# Editing an antibody Fv against a Sphingobacteriaceae HTH domain-containing protein

Target, an HTH domain-containing protein from Sphingobacteriaceae: MRSKINLYESLDYLISSSSTGTRKELANKFGVSERTISRYLEMMNENGAAIRYNRLKRSFCYQKPGRFIVALEFRPSI

Starting Fv, with heavy (HC) and light (LC) chains each numbered sequentially: VH: QVQLVQSGAEVKKPGSSVKVSCKASGYTFTEFNINWVRQAPGQGLEWMGEIDPLDGEAYYNEKFKAKATITADKSTSTAYMELSSLRSEDTAVYYCARERKETSDELAYWGQGTTVTVSS VL: DIQMTQSPSSLSASVGDRVTITCRASQDIDESLNWYQQKPGKAPKLLIYYADDLTSGVPSRFSGSGSGTDFTFTISSLQPEDIATYFCQQETDGTITFGGGTKVEIK

Predicted starting complex, target first:
């Protein structure tokens, strides 16, 4: 199974380049369900990504300039 | 709470046009598409098209592309659908609806419907 | 376009009966199927999304199941207020298509 971080990074690349295709095509590409794709897109929007589907481009697109970044970090307490 | 309030019933003669309004409230109008759905008397539901209110880009079901013009006015949070060259088979209830989430197509919020009757 | 075939077109049942409605897609739509209730003279109401997720405030007697091409909507114990027409709707390939509807009546 692909890691969740890798899936977010791959979605960000495809969304930023307006090359996702439909939700079904994304689901097929990543080997996950359409419901899973929807959950990822919703999480990205809950974090400010402003993603919408553009039917003329056949792609999910950011509605404002930006990139979605997922990072893991440890913060020592000093 | 999200609300969509549509303009009142219309009775029209064949060959005329009608413009139905859909006033949105309770959310940021430009963040969600507005969809239009038709229901002829005693019939099922047909998706007609949608509009992105942010840039005014509309996308149509091919069946209705020559019949309908969908627009939005973001300053009044109002979407419009104009039907041209009305015929008796355009008699229907017309609904506006908003999606549940920005990236989904399930229609969670509906206007009350606008009855358009086309008769001589 | 994806065709949605809904059956039966109508049914009559008694209060307390289990009611089952089916919806078939002309091609695989994964879990991207929604169910609506429409009472006479009213707008449709979204009951179920993603095949089996209940919309907030919808009674638990309503349920959905299925994936791929074959989907089922169930009312476990029919109530008088459930008299309505029920529609399925697909949202997979960047299109929106409704089933023909099922009219549910009380005997």
């Amino acid at each position: 199974m692909r890691s969740k971080i890798n899936l977010y990074e791959s979605l960000d690349y495809l969304i930023s380049s307006s090359s996702t295709g439909t939700r079904k095509e994304l689901a097929n590409k990543f080997g996950v369900s359409e419901r899973t794709i929807s959950r990822y897109l919703e999480m990205m929007n809950e974090n400010g990504a402003a993603i919408r589907y553009n039917r003329l481009k056949r792609s999910f697109c950011y509605q404002k300039p930006g990139r979605f970044i997922v990072a893991l970090e440890f913060r020592p307490s000093i | 709470q999200v609300q969509l309030v549509q303009s009142g019933a219309e009775v029209k003669k064949p060959g005329s046009s009608v413009k139905v309004s859909c006033k949105a409230s309770g959310y940021t109008f430009t963040e969600f598409n507005i969809n239009w759905v038709r229901q002829a008397p005693g019939q099922g539901l047909e998706w007609m098209g949608e509009i992105d209110p942010l840039d005014g880009e509309a996308y149509y079901n091919e069946k209705f592309k020559a019949k309908a013009t969908i627009t939005a006015d973001k300053s009044t949070s109002t979407a419009y659908m104009e039907l041209s060259s009305l015929r008796s088979e355009d008699t229907a209830v017309y609904y506006c609806a908003r999606e549940r989430k920005e990236t989904s197509d399930e229609l969670a919020y509906w206007g009350q419907g606008t009855t358009v009757t086309v008769s001589s | 376009d994806i065709q949605m075939t809904q059956s039966p077109s109508s049914l009559s049942a008694s209060v307390g009966d289990r009611v089952t409605i089916t919806c078939r897609a002309s091609q695989d739509i994964d879990e991207s199927l929604n169910w609506y209730q429409q009472k006479p003279g009213k707008a449709p109401k979204l009951l179920i999304y993603y095949a089996d997720d209940l919309t907030s405030g919808v009674p638990s007697r309503f349920s959905g199941s299925g994936s791929g091409t074959d989907f089922t909507f169930t009312i476990s114990s029919l109530q008088p207020e459930d008299i309505a027409t029920y529609f399925c709707q697909q949202e997979t390939d960047g299109t929106i298509t409704f089933g023909g509807g099922t009219k549910v009546e009380i005997k």

Every structure and every effect on binding described here comes from calculation, not experiment.

## 1. HC Tyr59→Gln

Problem: HC Tyr59, in CDR-H2, rests against target Arg55 and Leu56. What happens when glutamine replaces it?

Solution: Predicted affinity is far lower, and the starting design remains the parent. The mutant cannot be placed reliably on the target, which suggests that the flexible amide is a poor substitute for the broad tyrosine ring.

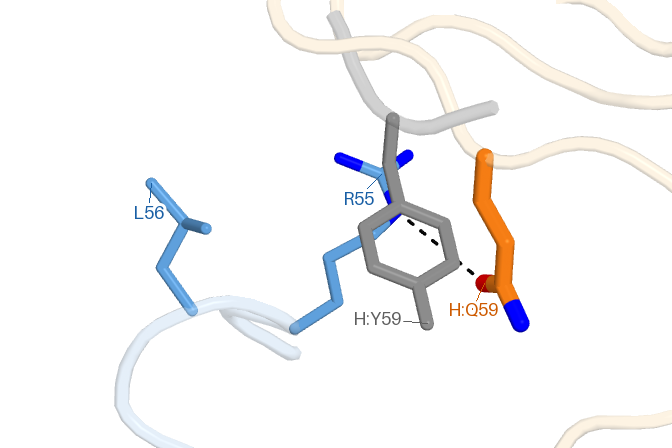
HC Tyr59→Gln beside target Arg55 and Leu56, with the old side chain gray, the new one orange and target residues blue. In every panel, a dashed line is a polar contact in that particular model; the text follows the consensus of the predictions, so the two can differ.

## 2. LC Gly94→Leu

Problem: LC Gly94, in CDR-L3, makes a backbone hydrogen bond to target Arg55. How does a leucine fare here?

Solution: Predicted affinity is about the same, so the parent stays. Leucine keeps the bond and adds packing against target Tyr53, Arg55 and Arg58. There appears to be room for a side chain, but filling it brings no clear gain.

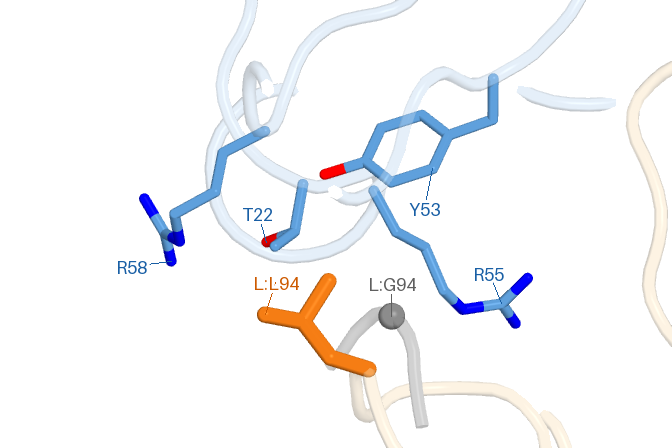
LC Gly94→Leu with target Thr22, Tyr53, Arg55 and Arg58.

## 3. HC Thr103→Tyr

Problem: HC Thr103, in CDR-H3, sits on a hydrophobic patch of target Leu41, Ile51 and Phe60. What does tyrosine do there?

Solution: The predicted effect is negative, and the edit is dropped. Tyrosine still touches target Leu41 and Phe60 but trades Ile51 for Glu42. Losses elsewhere include the salt bridge from HC Arg100 to target Glu42 and the backbone bond from LC Glu91 to target Arg23. The ring is probably too bulky to fit without disturbing its neighbors.

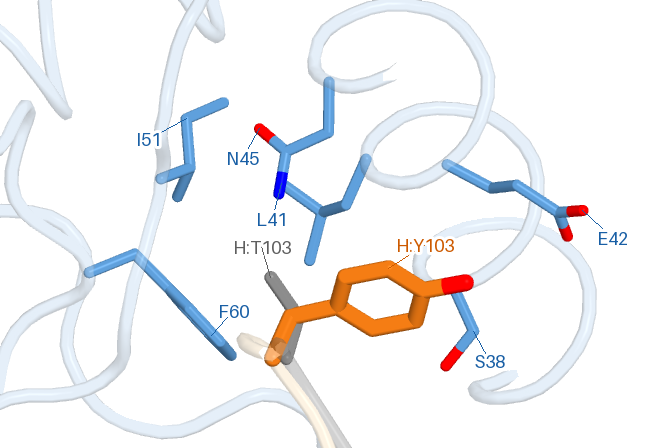
HC Thr103→Tyr with target Leu41, Glu42, Ile51 and Phe60.

## 4. HC Tyr59→Glu and LC Ser32→Gly

Problem: HC Tyr59 lies against target Arg55 and Leu56, while LC Ser32, in CDR-L1, hydrogen-bonds to target Glu34. What follows when they become glutamate and glycine?

Solution: The calculation strongly disfavors the pair, and neither edit is kept. No dependable bound structure emerges, even though glutamate could in principle pair with target Arg55. Losing the ring, the serine hydroxyl or both may be responsible.

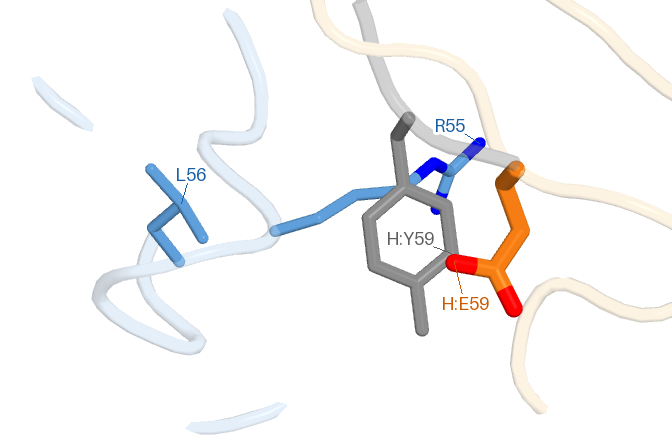
HC Tyr59→Glu with target Arg55 and Leu56.

## 5. HC Thr103→Val

Problem: HC Thr103 contacts target Leu41, Ile51 and Phe60. Does valine, with a methyl in place of the hydroxyl, change anything?

Solution: The predicted effect is neutral, and threonine stays. Valine touches the same residues, so a compact, branched shape seems to matter more here than the hydroxyl.

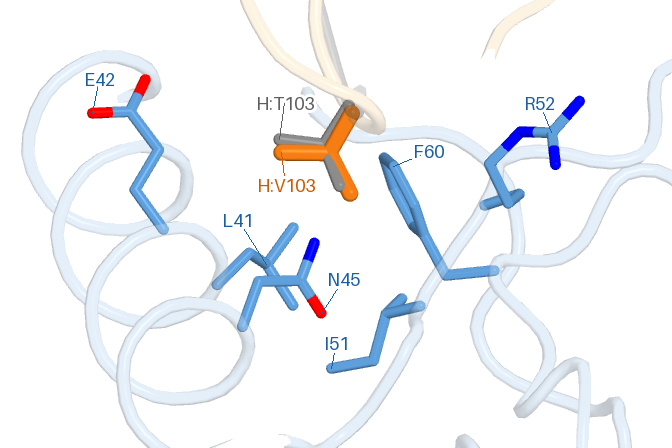
HC Thr103→Val with target Leu41, Ile51 and Phe60.

## 6. HC Asn33→Tyr

Problem: HC Asn33, in CDR-H1, only grazes target Arg52 and Tyr53. What is the effect of tyrosine?

Solution: Predicted affinity is higher, and this mutant becomes the parent. Tyrosine lies against target Arg52 and hydrogen-bonds to the backbone of target Tyr53. Its length probably closes a gap, with the ring supplying packing and the hydroxyl a polar anchor.

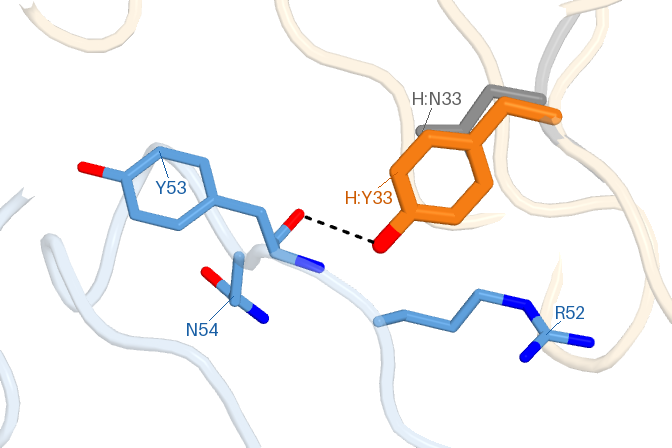
HC Asn33→Tyr with target Arg52, Tyr53 and Asn54.

## 7. LC Asp93→Phe

Problem: LC Asp93, in CDR-L3, makes only glancing contact with target Thr22. How does phenylalanine compare?

Solution: The calculation has no clear preference, so the parent stands. The ring meets target Thr22, Arg23, Tyr53 and Phe60, and nearby contacts rearrange. LC Asp28 trades its backbone bond to target Lys24 for a salt bridge, LC Tyr50 shifts a hydrogen bond from target Glu42 to Arg23, and LC Thr92 loses its bond to target Glu34. Gains and losses may cancel.

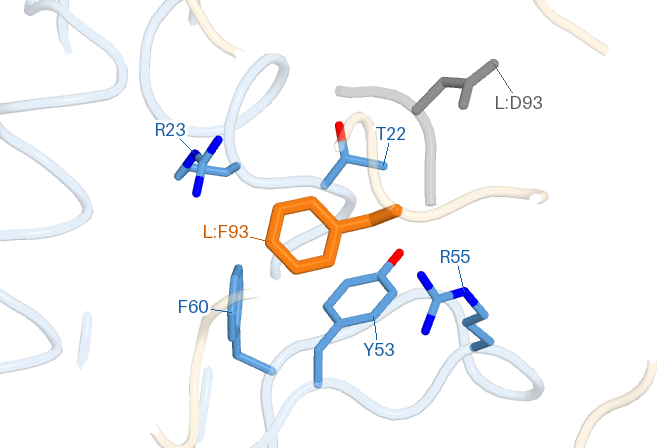
LC Asp93→Phe with target Thr22, Arg23, Tyr53 and Phe60, the old binder overlaid on the new pose.

## 8. HC Arg100→Asn

Problem: HC Arg100, in CDR-H3, forms a salt bridge with target Glu42. What happens with asparagine?

Solution: The edit is disfavored by the calculation and is set aside. Short, neutral asparagine finds no lasting contact. HC Lys101 takes over the bridge to target Glu42 but apparently cannot compensate, as LC Tyr50 loses its bond to that glutamate, LC Glu91 loses its backbone bond to target Arg23, and HC Thr103 leaves target Phe60.

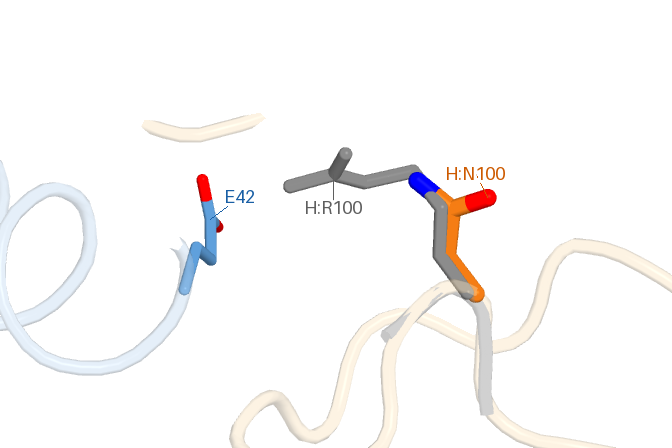
HC Arg100→Asn with target Glu42.

## 9. HC Phe32→Gln

Problem: HC Phe32, in CDR-H1, just brushes target Arg52. What does glutamine do in its place?

Solution: Predicted affinity is lower, so phenylalanine stays. Glutamine is equally marginal at target Arg52, and direct contacts do not explain the result. HC Thr103 loses touch with target Phe60, hinting that the HC Phe32 ring supports the binder's own loops.

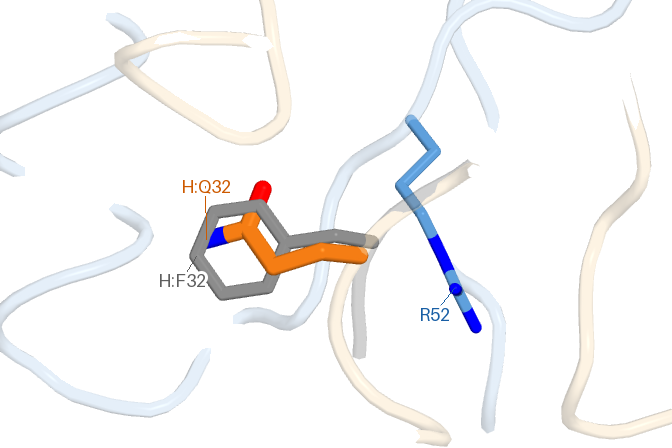
HC Phe32→Gln with target Arg52.

## 10. LC Glu31→Leu and LC Asp93→Lys

Problem: LC Glu31, in CDR-L1, forms a salt bridge with target Arg35, and LC Asp93 scarcely reaches target Thr22. How do leucine and lysine fare together?

Solution: The predicted effect is strongly negative, and the parent is retained. The calculation finds no convincing bound arrangement. Removing two acids and adding a base probably suits the surface around target Arg23, Lys24 and Arg35 poorly, though neither edit can be blamed alone.

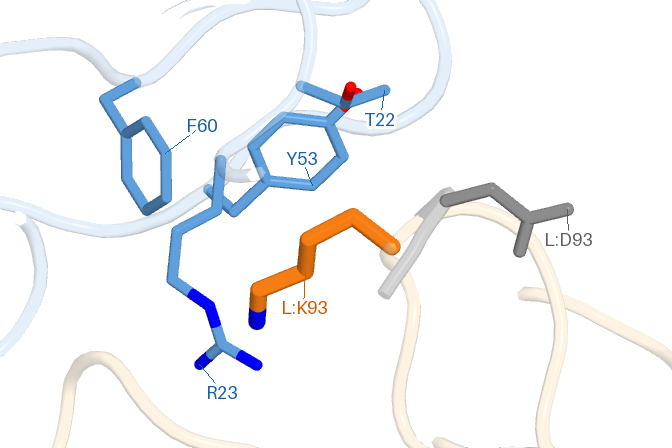
LC Asp93→Lys with target Thr22, Arg23, Tyr53 and Phe60.

## 11. HC Leu54→Ile and HC Arg100→Tyr

Problem: HC Leu54, in CDR-H2, lightly touches target Gln63, and HC Arg100 pairs with target Glu42. What results from isoleucine and tyrosine at these sites?

Solution: This mutant has lower predicted affinity and is dropped. Isoleucine settles against target Gln63, but tyrosine has no stable partner. As in mutant 8, HC Lys101 picks up target Glu42 and HC Thr103 loses target Phe60. The shared pattern points to the missing arginine, although the isoleucine's effect is not isolated.

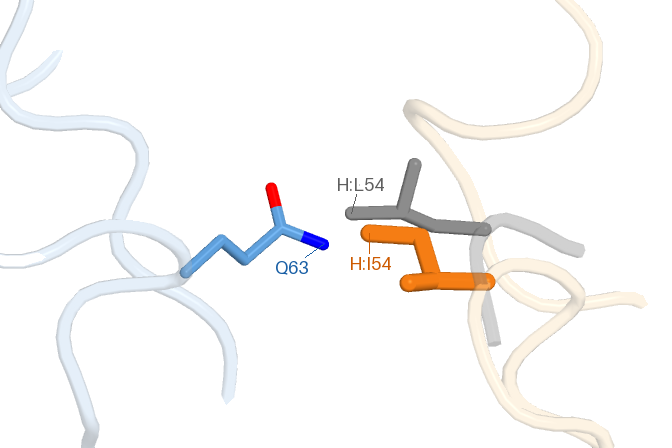
HC Leu54→Ile with target Gln63.

## 12. HC Glu102→Gln

Problem: HC Glu102, in CDR-H3, leans on target Arg52. Does changing its acid to an amide matter?

Solution: Predicted affinity hardly moves, and the edit is not kept. Glutamine preserves the packing and adds a hydrogen bond to target Asn45. The negative charge seems dispensable here, despite the nearby arginine.

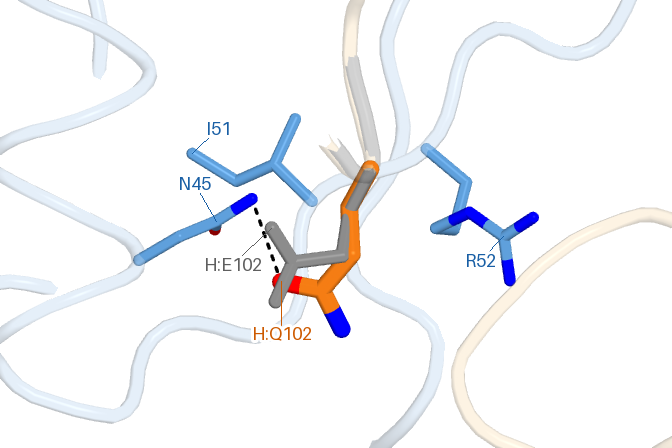
HC Glu102→Gln with target Asn45, Ile51 and Arg52.

## 13. HC Glu102→Pro and LC Asp53→Glu

Problem: HC Glu102 rests on target Arg52, while LC Asp53, in CDR-L2, forms a salt bridge with target Arg35. What happens with proline and glutamate, respectively?

Solution: The pair is favored by the calculation, and both edits enter the parent. Proline keeps the contact with target Arg52, and the longer glutamate bridges both target Arg35 and Arg39, though HC Thr103 loses target Phe60. A stiffer loop, the acid's extra reach or both could account for the gain.

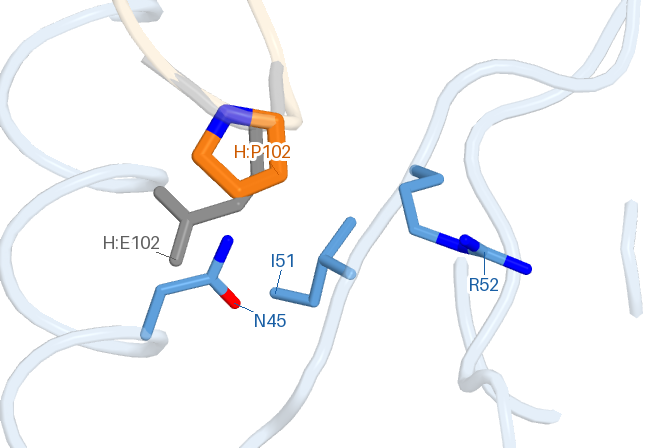
HC Glu102→Pro with target Asn45, Ile51 and Arg52.

## 14. HC Tyr59→His

Problem: HC Tyr59 covers target Arg55 and Leu56. How does histidine, another aromatic residue, compare?

Solution: Predicted affinity is much lower, so tyrosine stays. The modelled complex is too uncertain to assign contacts. Aromatic character alone seems insufficient, perhaps because histidine, like glutamine and glutamate, offers less nonpolar surface than tyrosine.

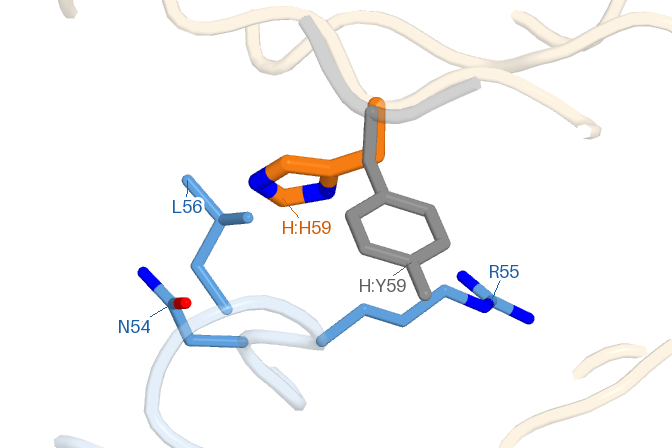
HC Tyr59→His with target Asn54, Arg55 and Leu56.

## 15. LC Tyr50→Trp

Problem: LC Tyr50, in CDR-L2, lies against target Arg35 and Ser38, with a backbone hydrogen bond to that arginine and another hydrogen bond to target Glu42. What does tryptophan do here?

Solution: The predicted effect is positive, making this mutant the parent. Tryptophan keeps the backbone bond and spreads across target Arg23, Glu34, Arg35 and Ser38, while LC Asp93 engages target Thr22 and Lys24. Broader packing likely outweighs the losses, which include the bond to target Glu42 and the bridge from LC Glu53 to target Arg39.

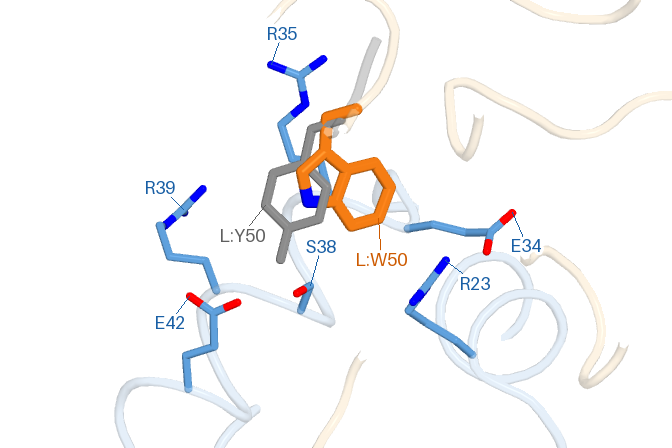
LC Tyr50→Trp with target Arg23, Glu34, Arg35, Ser38, Arg39 and Glu42.

## 16. LC Glu91→Val

Problem: LC Glu91, in CDR-L3, holds target Arg23 through a salt bridge and a backbone hydrogen bond. What is the effect of valine?

Solution: Predicted affinity is essentially unchanged, and the parent stays. The bridge disappears, the backbone bond survives, and HC Glu31 gains a backbone bond to target Arg52. Either the bridge contributes little or the new bond offsets its loss.

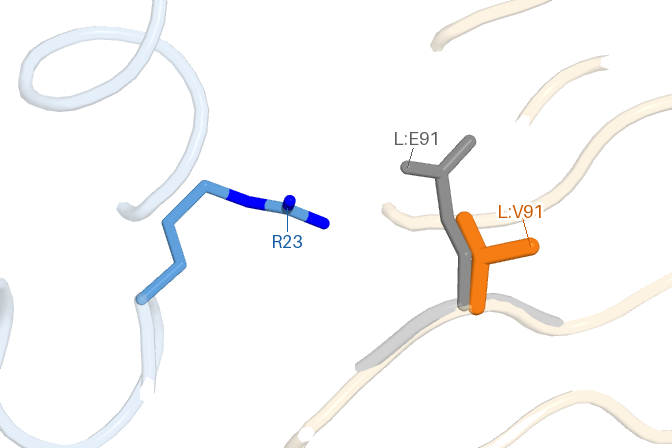
LC Glu91→Val with target Arg23.

## 17. HC Thr103→Val

Problem: In the current parent, HC Thr103 touches target Leu41 and Ile51 but no longer Phe60. How does valine fare in this setting?

Solution: The predicted effect is again neutral, so threonine remains. Valine restores contact with target Phe60, which suggests that this contact alone is worth little.

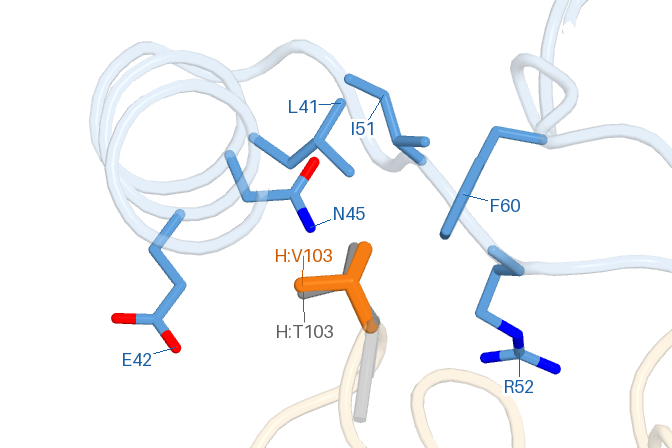
HC Thr103→Val with target Leu41, Ile51 and Phe60.

## 18. LC Glu31→Tyr and LC Thr92→Arg

Problem: LC Glu31 pairs with target Arg35, and LC Thr92, in CDR-L3, hydrogen-bonds to target Glu34. What follows when they become tyrosine and arginine?

Solution: The mutant is heavily disfavored by the calculation and is discarded. Tyrosine touches target Arg35 without a salt bridge. Arginine lies against target Glu34 and Lys24, losing the hydrogen bond and bringing two positive charges together. Nearby, LC Asp28 and LC Ser32 lose their bonds to target Lys24 and Arg23, respectively. Poorer charge matching is a plausible cause, but each edit's share is unknown.

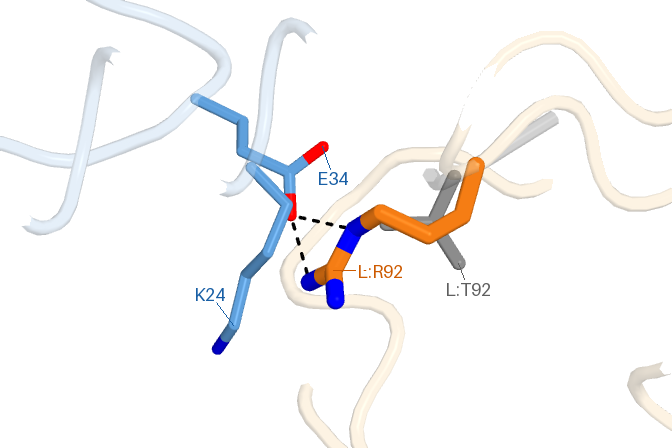
LC Thr92→Arg with target Lys24 and Glu34.

## What the target wants from a binder

The best design overall is: VH: QVQLVQSGAEVKKPGSSVKVSCKASGYTFTEFYINWVRQAPGQGLEWMGEIDPLDGEAYYNEKFKAKATITADKSTSTAYMELSSLRSEDTAVYYCARERKPTSDELAYWGQGTTVTVSS VL: DIQMTQSPSSLSASVGDRVTITCRASQDIDESLNWYQQKPGKAPKLLIYWADELTSGVPSRFSGSGSGTDFTFTISSLQPEDIATYFCQQETDGTITFGGGTKVEIK

It carries HC Asn33→Tyr, HC Glu102→Pro, LC Tyr50→Trp and LC Asp53→Glu, and its predicted affinity is far higher than that of the starting Fv.

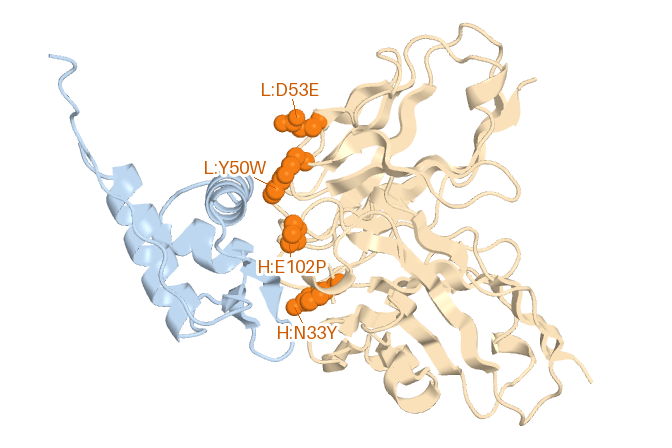
The final complex, with the target pale blue, the binder pale orange and side chains that differ from the start as orange spheres.

The predictions favor large aromatic rings against the target's arginines: HC Tyr59 on target Arg55 and Leu56, HC Tyr33 on target Arg52 and Tyr53, and LC Trp50 across target Arg23, Glu34, Arg35 and Ser38.

They also favor complementary charges around these rings. In the final model, LC Glu31, Asp52 and Glu53 pair with target Arg35, HC Glu50 and Asp105 with target Arg55, and HC Asp52 with target Arg52, although not every bridge is tested. Target Glu42 is best served by arginine at HC position 100. The patch at target Leu41 and Ile51 suits a small, branched threonine or valine at HC position 103, while proline at HC position 102 is supported only in combination with LC Glu53.

The calculation argues against smaller polar residues at HC position 59, a bulky ring at HC position 103, and giving up HC Arg100 or the HC Phe32 ring. It also disfavors pairs of edits that remove LC Glu31 while adding positive charge to CDR-L3. Extra hydrophobic contact at LC positions 93 and 94 is tolerated but brings no predicted gain.